Mutations in a nanobody against an RloB family protein from Ruminobacter

The target is an RloB family protein from the bacterium Ruminobacter, and the sequence used here may be only one domain of it. The binder is a nanobody of 120 residues, a single antibody domain that reaches its target mainly through three loops, CDR1, CDR2 and CDR3. The structures in this section are predicted, and the verdicts on binding are computed from those predicted interfaces; nothing is measured. Both chains are numbered sequentially from their first residue.

Target sequence: MYSFNTITSVPCFEYWFLLHFEYTTKSFHSASAVISDLKKHIPAYSKNNMRIFDTLNARLQIAIQNAEKANESAQKAGTDNPSTKVVDLVNYLLNLKK

Starting nanobody: QVQLQESGGGLVQPGGSLRLSCTASESDSLIDVMGWYRQISGKERELVARILFLLGRIDYSDSVKGRFTITRDNTKNTVYLQMNSLKRGDTAVYYCNAKDLLYPYGASIWGQGTQVTVSS

This is the structural model for those sequences.
């Protein structure tokens, strides 16, 4: 099955990565602020490094829980910062049978 | 944009083995899915095997389970498809496929294809 969707994270995709290590709903001024927090957990983080998923996969379930909770908080507050739609893609892929 | 380079196809007898490789060009990308599809002559392209990096999960089509293994090299942007116990029905053009999370999602990136022929 083939489809087009916009998969976004506010302020950046590294917010999805950060939620593997900690829960936070603080507003982020910039992508750099998120990356700074992420580097406290992954000091050698680099955007081009495919090995990040080796680190993240063991934490997938907590990331899903954190992202769903964060998105609910953002919705209640009438904001999108911070939020991530990557969890929607993850849930879609998890439910993909066969 | 990521480009995919495939290799490893060829002619093999039934029961034989081949290994395909696919390397993604180094670029400012975040590949979330990488794998192999095949097109058997006269049929639509079908999934063979894929790695879902966001999940750390590997999917195989039922027709190849137990015979094919997809792996990756963590130090390279490369995936391999080890094809064992090949059957005439595995004859197809095999295409590497990738999706980049940072590009407009839904657009697949395809290799040029490599022919695998299983014949006695």

The site on the target is largely greasy and partly helical. Its helices offer Phe13, Phe17, Met50, Phe53, Leu60, Val86, Leu89, Val90, Leu93 and Leu94, and nearby loops add Tyr2, Phe4, Ile7 and Lys47. Polar groups lie among them, notably Asn48, Asp54 and Asn57. In the starting design, CDR2 supplies the nonpolar core: the nanobody's Phe53 meets the target's Met50 and Phe53, while its Leu54 and Leu55 cover Val86, Leu89, Val90, Leu93 and Leu94. Leu30 of CDR1 touches the target's Phe17 and Phe53, and Leu101 and Leu102 of CDR3 touch Phe13. In the framework, Arg72 forms a salt bridge with the target's Asp54.

The first design carries L30F/L55R/G56N, one mutation in CDR1 and two in CDR2, and its predicted binding is about the same as that of the starting design. Phe30 gains contacts with the target's Phe13, Tyr45 and Lys47, but Arg55 keeps only Leu93 of the three residues Leu55 had covered. Asn56, like Gly56, only grazes Asn57. The gains in CDR1 may offset the nonpolar contact lost in CDR2. The starting design remains the working design.

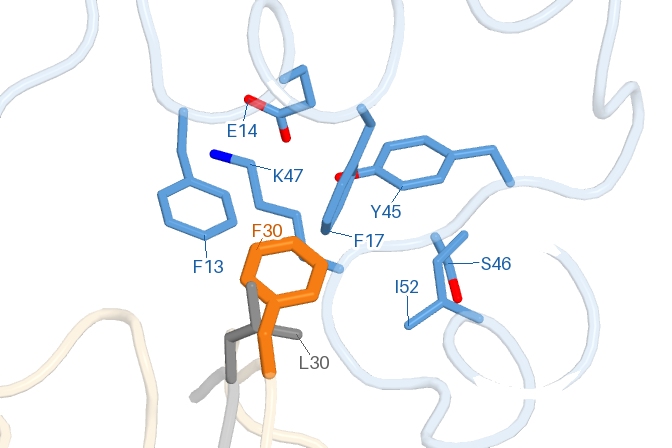
Close-up of L30F, with the old side chain in gray, the new one in orange and the target's residues, including Phe13, Phe17 and Lys47, in blue. Only one of the repeated predictions is pictured each time, with dashes for its possible hydrogen bonds; the text goes by what most predictions agree on, which may be fewer bonds.

The next design has the single mutation L55I in CDR2, and it is predicted to strengthen binding. Leu55 had rested on the target's Val90, Leu93 and Leu94; Ile55 keeps the two leucines and exchanges Val90 for Leu60. Leu54 beside it also reaches Leu93, and the side chain of Arg57 hydrogen-bonds to the backbone of Leu96. The branched side chain probably suits this greasy patch slightly differently from leucine. L55I is carried forward.

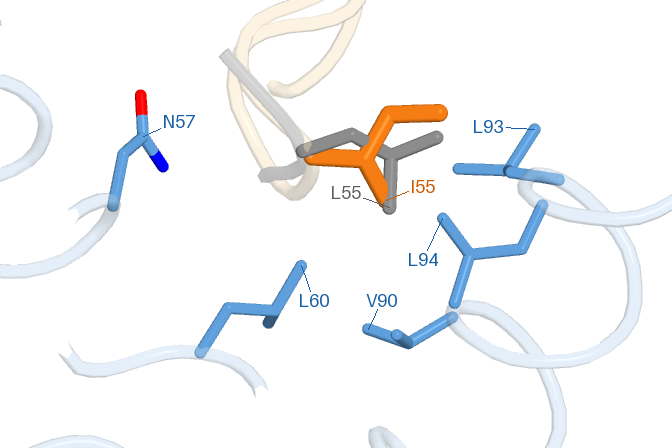
Close-up of L55I beside the target's Leu60, Val90, Leu93 and Leu94.

S29R/F53P/G56Y/P104S changes one residue in CDR1, two in CDR2 and one in CDR3, and is predicted to weaken binding greatly. Ser29 had made a backbone hydrogen bond to the target's Asn48, and Arg29 makes no steady contact. Pro53 loses everything Phe53 held: Met50, Phe53 and a backbone hydrogen bond to Asn57. Tyr56 does find new partners, among them His20 and Leu60, while position 104 is idle before and after. The whole pose shifts, so the new tyrosine contacts seem not to repay the lost anchors, though the four mutations cannot be separated. The working design stays as it was.

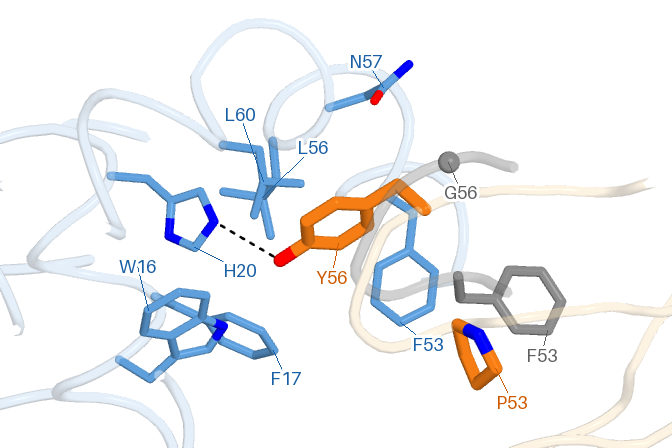
Close-up of G56Y and F53P near the target's His20, Phe53, Asn57 and Leu60.

With E26K/D28Y/F53W/L54I, two mutations in CDR1 and two in CDR2, binding is again predicted to be much weaker. Glu26 and Asp28 had only brushed the target's Asn48, but Phe53 and Leu54 are central, the latter covering Phe53, Val86, Leu89, Val90 and Leu93. The prediction no longer places this nanobody reliably, so its new contacts cannot be read. Changing two core side chains at once may be part of the trouble, but no single mutation can be blamed. The design is set aside.

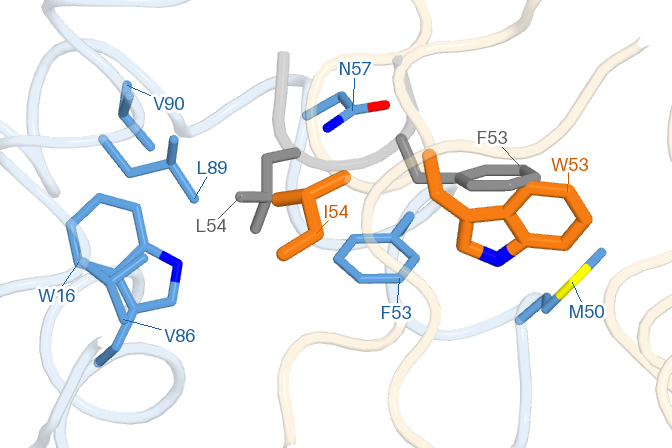
Close-up of L54I and F53W, with the variant laid onto the earlier design's pose, near the target's Met50, Phe53, Leu89 and Val90.

K99R, in CDR3, leaves predicted binding essentially unchanged. Lys99 has no steady partner on the target, and Arg99 merely skims Leu89. The swap keeps the positive charge, which fits the lack of effect. The working design still has Lys99.

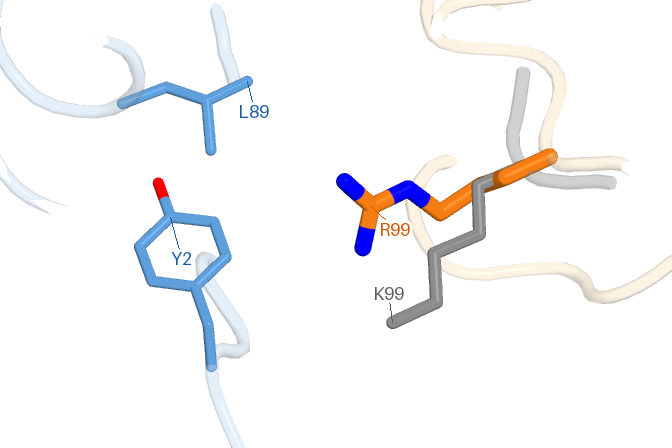
Close-up of K99R near the target's Tyr2 and Leu89.

L30I, in CDR1, is likewise predicted to make no real difference. Leu30 sits against the target's Phe13 and Phe17; Ile30 keeps both and adds Lys47 and Phe53. One nonpolar side chain replaces another of the same size, so a similar result is reasonable, even with the extra contacts. The mutation is not carried forward here.

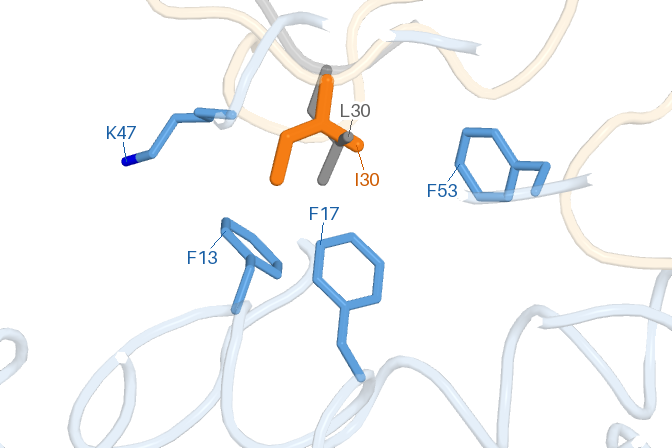
Close-up of L30I among the target's Phe13, Phe17, Lys47 and Phe53.

D32I, also in CDR1, yields a design predicted to bind about as well as the working one. Both Asp32 and Ile32 only graze the target's Leu89. Trading a charge for a greasy side chain probably matters little where contact is so slight. Asp32 stays in place.

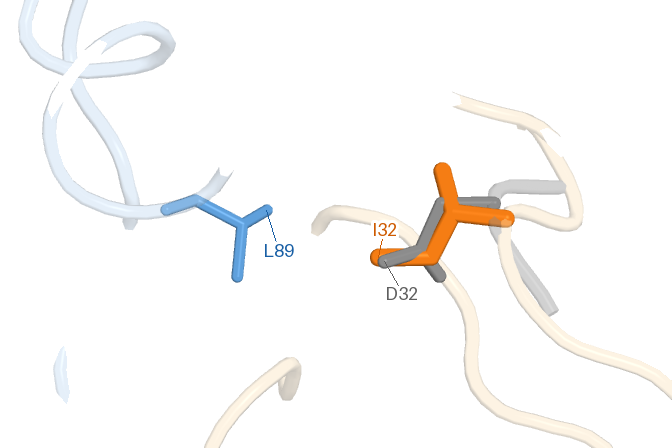
Close-up of D32I near the target's Leu89.

L30I/D32I/K99R/L101A joins those three mutations to a fourth, in CDR3, and the combination is predicted to strengthen binding. Ile30 again touches the target's Phe13, Phe17 and Lys47, and Arg99 now lies against Phe4. Ala101 keeps the contact with Phe13 that Leu101 had, while Leu54 lets go of Phe53. The first three mutations were each neutral alone, but L101A was not tried alone, so the gain may come from it or from the combination. All four are carried forward.

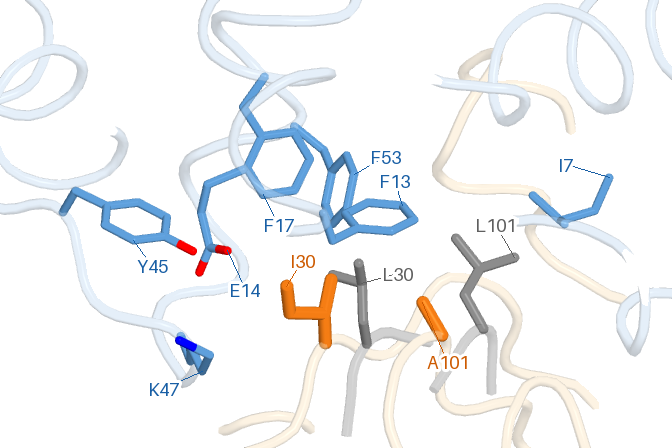
Close-up of L30I and L101A around the target's Phe13, Phe17 and Lys47.

I30E/I55Y/R57F/Y105R alters all three faces of this interface, and binding is predicted to weaken greatly. Before the change, Ile30 and Ile55 sit on greasy residues, Arg57 hydrogen-bonds to the backbone of the target's Leu93 and Leu96, and Tyr105 rests on Asn5. Afterwards the nanobody has no reliably predicted placement. A negative charge at position 30, facing Phe13 and Phe17, is a plausible part of the cost, but the mutations came together. The working design is kept.

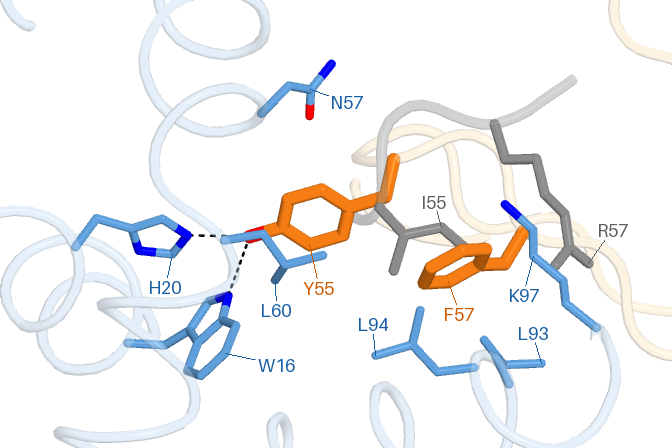
Close-up of I55Y and R57F near the target's Leu60, Leu93, Leu94 and Lys97.

G56V, in CDR2, is predicted to leave binding about level. Gly56 hardly meets the target's Asn57, whereas Val56 rests on both Phe53 and Asn57. At the same time two hydrogen bonds disappear, one from Glu26 to Asn48 and one from the backbone of Phe53 to Asn57. The added nonpolar contact may simply balance those losses. Gly56 is retained.

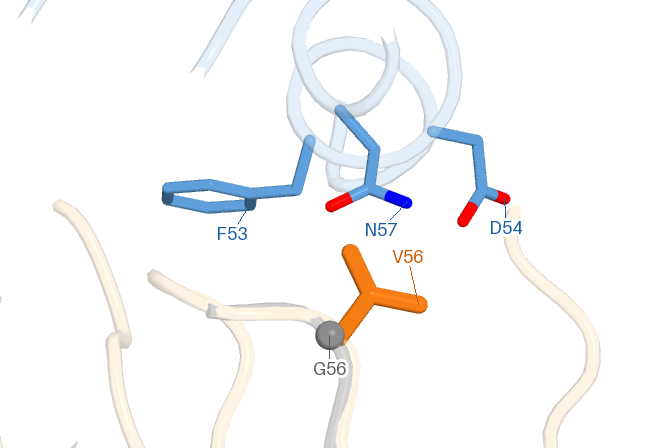
Close-up of G56V beside the target's Phe53, Asp54 and Asn57.

R50W/L54Y/R99L, two mutations in CDR2 and one in CDR3, is predicted to weaken binding by a wide margin. Arg50 had only skimmed the target's Met1, but Leu54 had covered Val86, Leu89 and Val90, and Arg99 had lain against Phe4. No dependable pose emerges for the new design. Bulkier, more polar tyrosine may fit poorly in leucine's greasy place, although the other two mutations could share the blame. Nothing is carried forward.

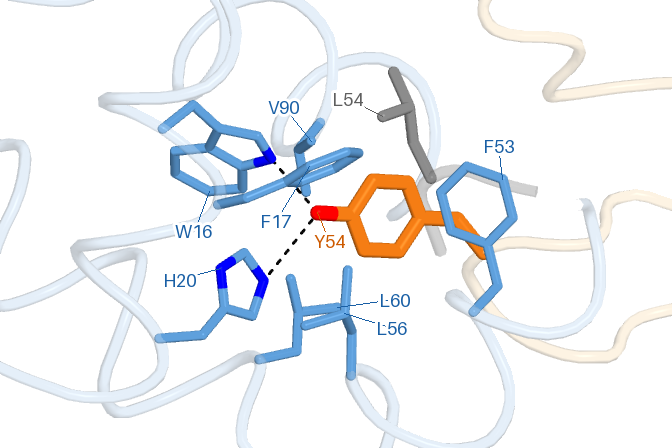
Close-up of L54Y near the target's Phe53, Leu60 and Val90.

S27N/L52N/F53A/L102N spreads four mutations over the three loops, and its binding is predicted to be far weaker. Asn27 gains a backbone hydrogen bond to the target's Asn48, and Asn52 grazes Leu93 just as Leu52 did. Ala53 keeps Phe53 and the backbone hydrogen bond to Asn57 but gives up Met50, and Asn102 loses the contact Leu102 had with Lys47. The likely reason is the loss of nonpolar side chain, though its share at each position is unknown. The working design does not change.

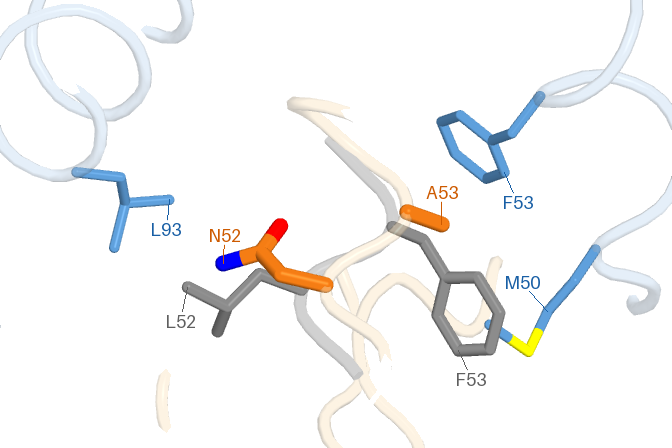
Close-up of F53A and L52N near the target's Met50, Phe53 and Leu93.

Y105G, in CDR3, is predicted to strengthen binding. Tyr105 had rested on the target's Asn5; Gly105 only brushes Phe4 and Thr6. Hydrogen bonds from Glu26 to Asn48 and from Arg57 to the backbone of Leu93 are also lost. The contacts therefore do not explain the improvement. Gly105 joins the working design.

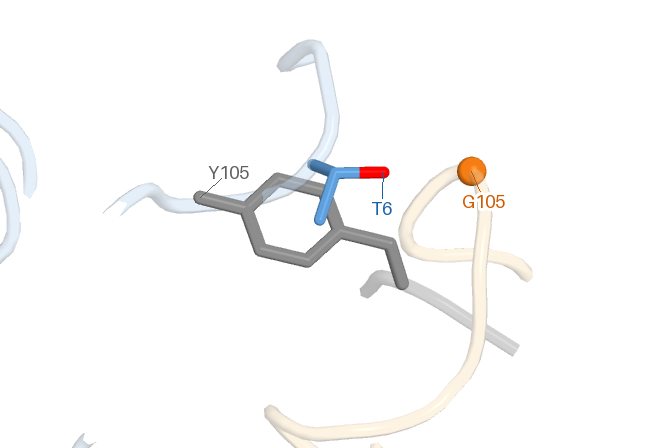
Close-up of Y105G at the target's Thr6, with the old binder laid onto the new pose.

R50I/Y103S/G106I, one mutation in CDR2 and two in CDR3, is predicted to strengthen binding further. Arg50 had merely skimmed the target's Leu96, while Ile50 sits on Tyr2, where Leu47 and Leu52 join it. Ile106 reaches Phe4, Asn5 and Ile7, where Gly106 had no steady contact, and position 103 touches nothing steadily in either form. The added nonpolar surface at positions 50 and 106 is a likely reason, but the three were not tested apart. All are carried forward.

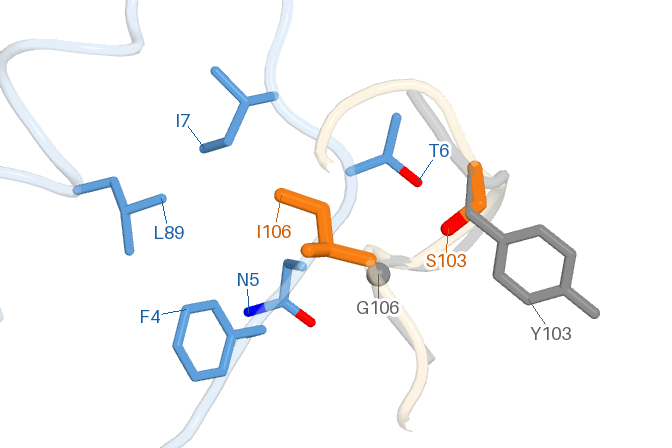
Close-up of G106I and Y103S near the target's Phe4, Asn5 and Ile7.

G105A returns to CDR3, and predicted binding stays about the same. Gly105 and Ala105 both make a backbone hydrogen bond to the target's Thr6. The nanobody's Lys65 now lies close to Lys98, a pairing of like charges. The methyl group that alanine adds is small, which agrees with the even result. Gly105 remains.

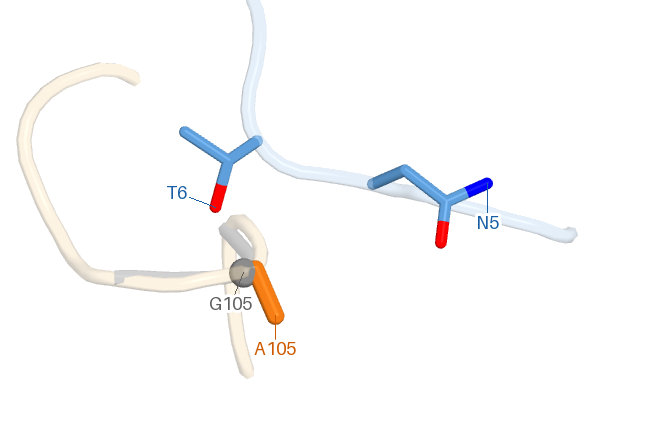
Close-up of G105A at the target's Asn5 and Thr6.

I30G, a single mutation in CDR1, is predicted to weaken binding greatly. Ile30 had touched the target's Phe13, Phe17 and Lys47, and Gly30 has no steady contact at all. Leu102 also loses its hold on Lys47. Because nothing else was changed, the drop can be assigned to this position, most likely to the missing nonpolar side chain. Ile30 is kept.

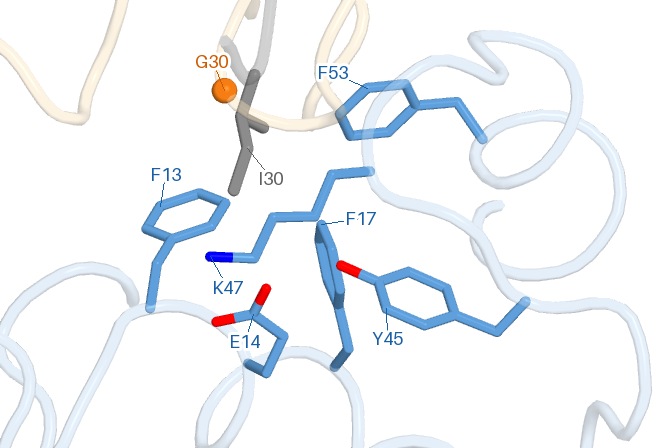
Close-up of I30G facing the target's Phe13, Phe17 and Lys47.

F53L, in CDR2, is predicted to bind about as well as the working design. Leu53 meets the target's Met50 and Phe53 and keeps the backbone hydrogen bond to Asn57, just as Phe53 does. Arg57 and Asn77 gain hydrogen bonds to the backbone of Leu96 and Met50, while Leu47 loses Tyr2. An aromatic ring thus appears unnecessary here, provided the side chain is large and greasy. Phe53 stays.

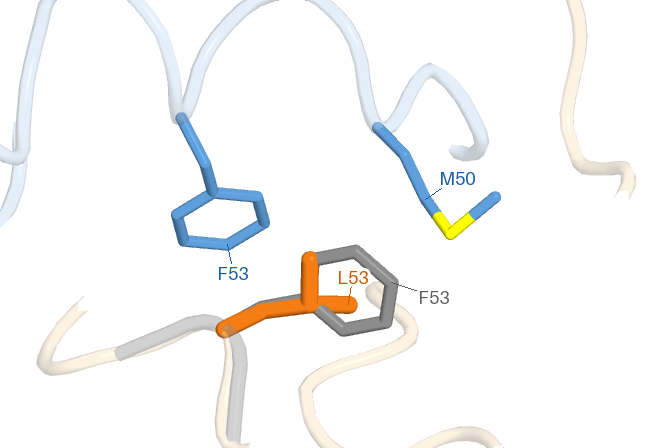
Close-up of F53L against the target's Met50 and Phe53.

F53Y, at the same position, also has no clear effect on predicted binding. Tyr53 preserves all the contacts of Phe53, and again Leu47 loses Tyr2. The extra hydroxyl seems neither to help nor to harm. The working design keeps Phe53.

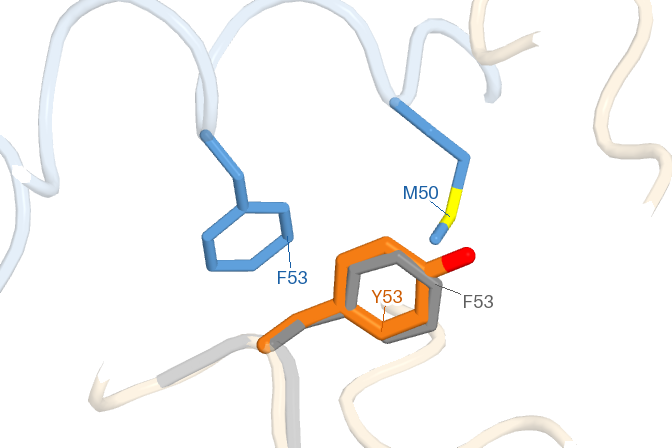
Close-up of F53Y against the target's Met50 and Phe53.

The best design overall is therefore the one that took in R50I/Y103S/G106I. It differs from the starting nanobody by L30I, D32I, R50I, L55I, K99R, L101A, Y103S, Y105G and G106I, and its binding is predicted to be far stronger.

Final nanobody: QVQLQESGGGLVQPGGSLRLSCTASESDSIIIVMGWYRQISGKERELVAIILFLIGRIDYSDSVKGRFTITRDNTKNTVYLQMNSLKRGDTAVYYCNARDALSPGIASIWGQGTQVTVSS

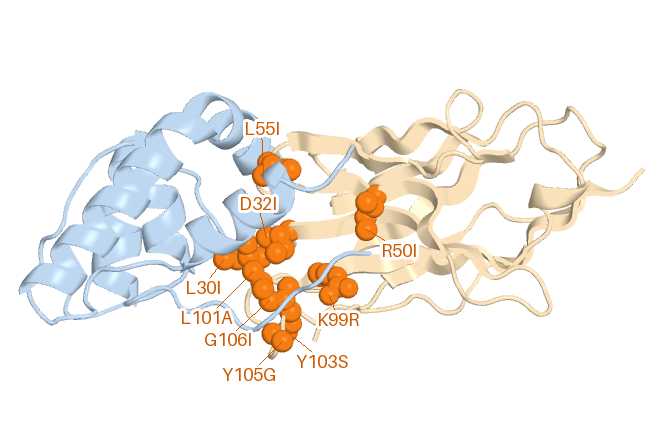
The whole final complex, with the target in pale blue, the binder in pale orange and the side chains that differ from the start shown as orange spheres.

What this target wants from a binder, as far as the predictions show, is a broad nonpolar surface held in place by a few polar contacts. Position 30 needs a greasy side chain against the target's Phe13 and Phe17: leucine and isoleucine are equivalent when swapped alone, and glycine is costly. Position 53 accepts phenylalanine, leucine or tyrosine over Met50 and Phe53, while alanine, proline and tryptophan appear only in combinations that fare badly. Position 55 favors isoleucine over leucine. Leucine at position 54 covers Val86, Leu89 and Val90, and both designs that replace it do poorly, though never with that mutation alone.

In CDR3, the predictions favor a small residue at position 105, where glycine improves on tyrosine and alanine matches glycine. Isoleucine at positions 50 and 106 and alanine at 101 belong to improved combinations, so their separate worth is unproven. Among the polar contacts, Arg72 with the target's Asp54, Arg57 with the backbone of Leu93, and the backbone of residue 53 with Asn57 are sensible ones to keep, although Arg57's bond comes and goes without tracking the outcome. The predictions advise against removing the side chain at position 30, and they counsel caution about placing charge there or changing several core CDR2 residues at once.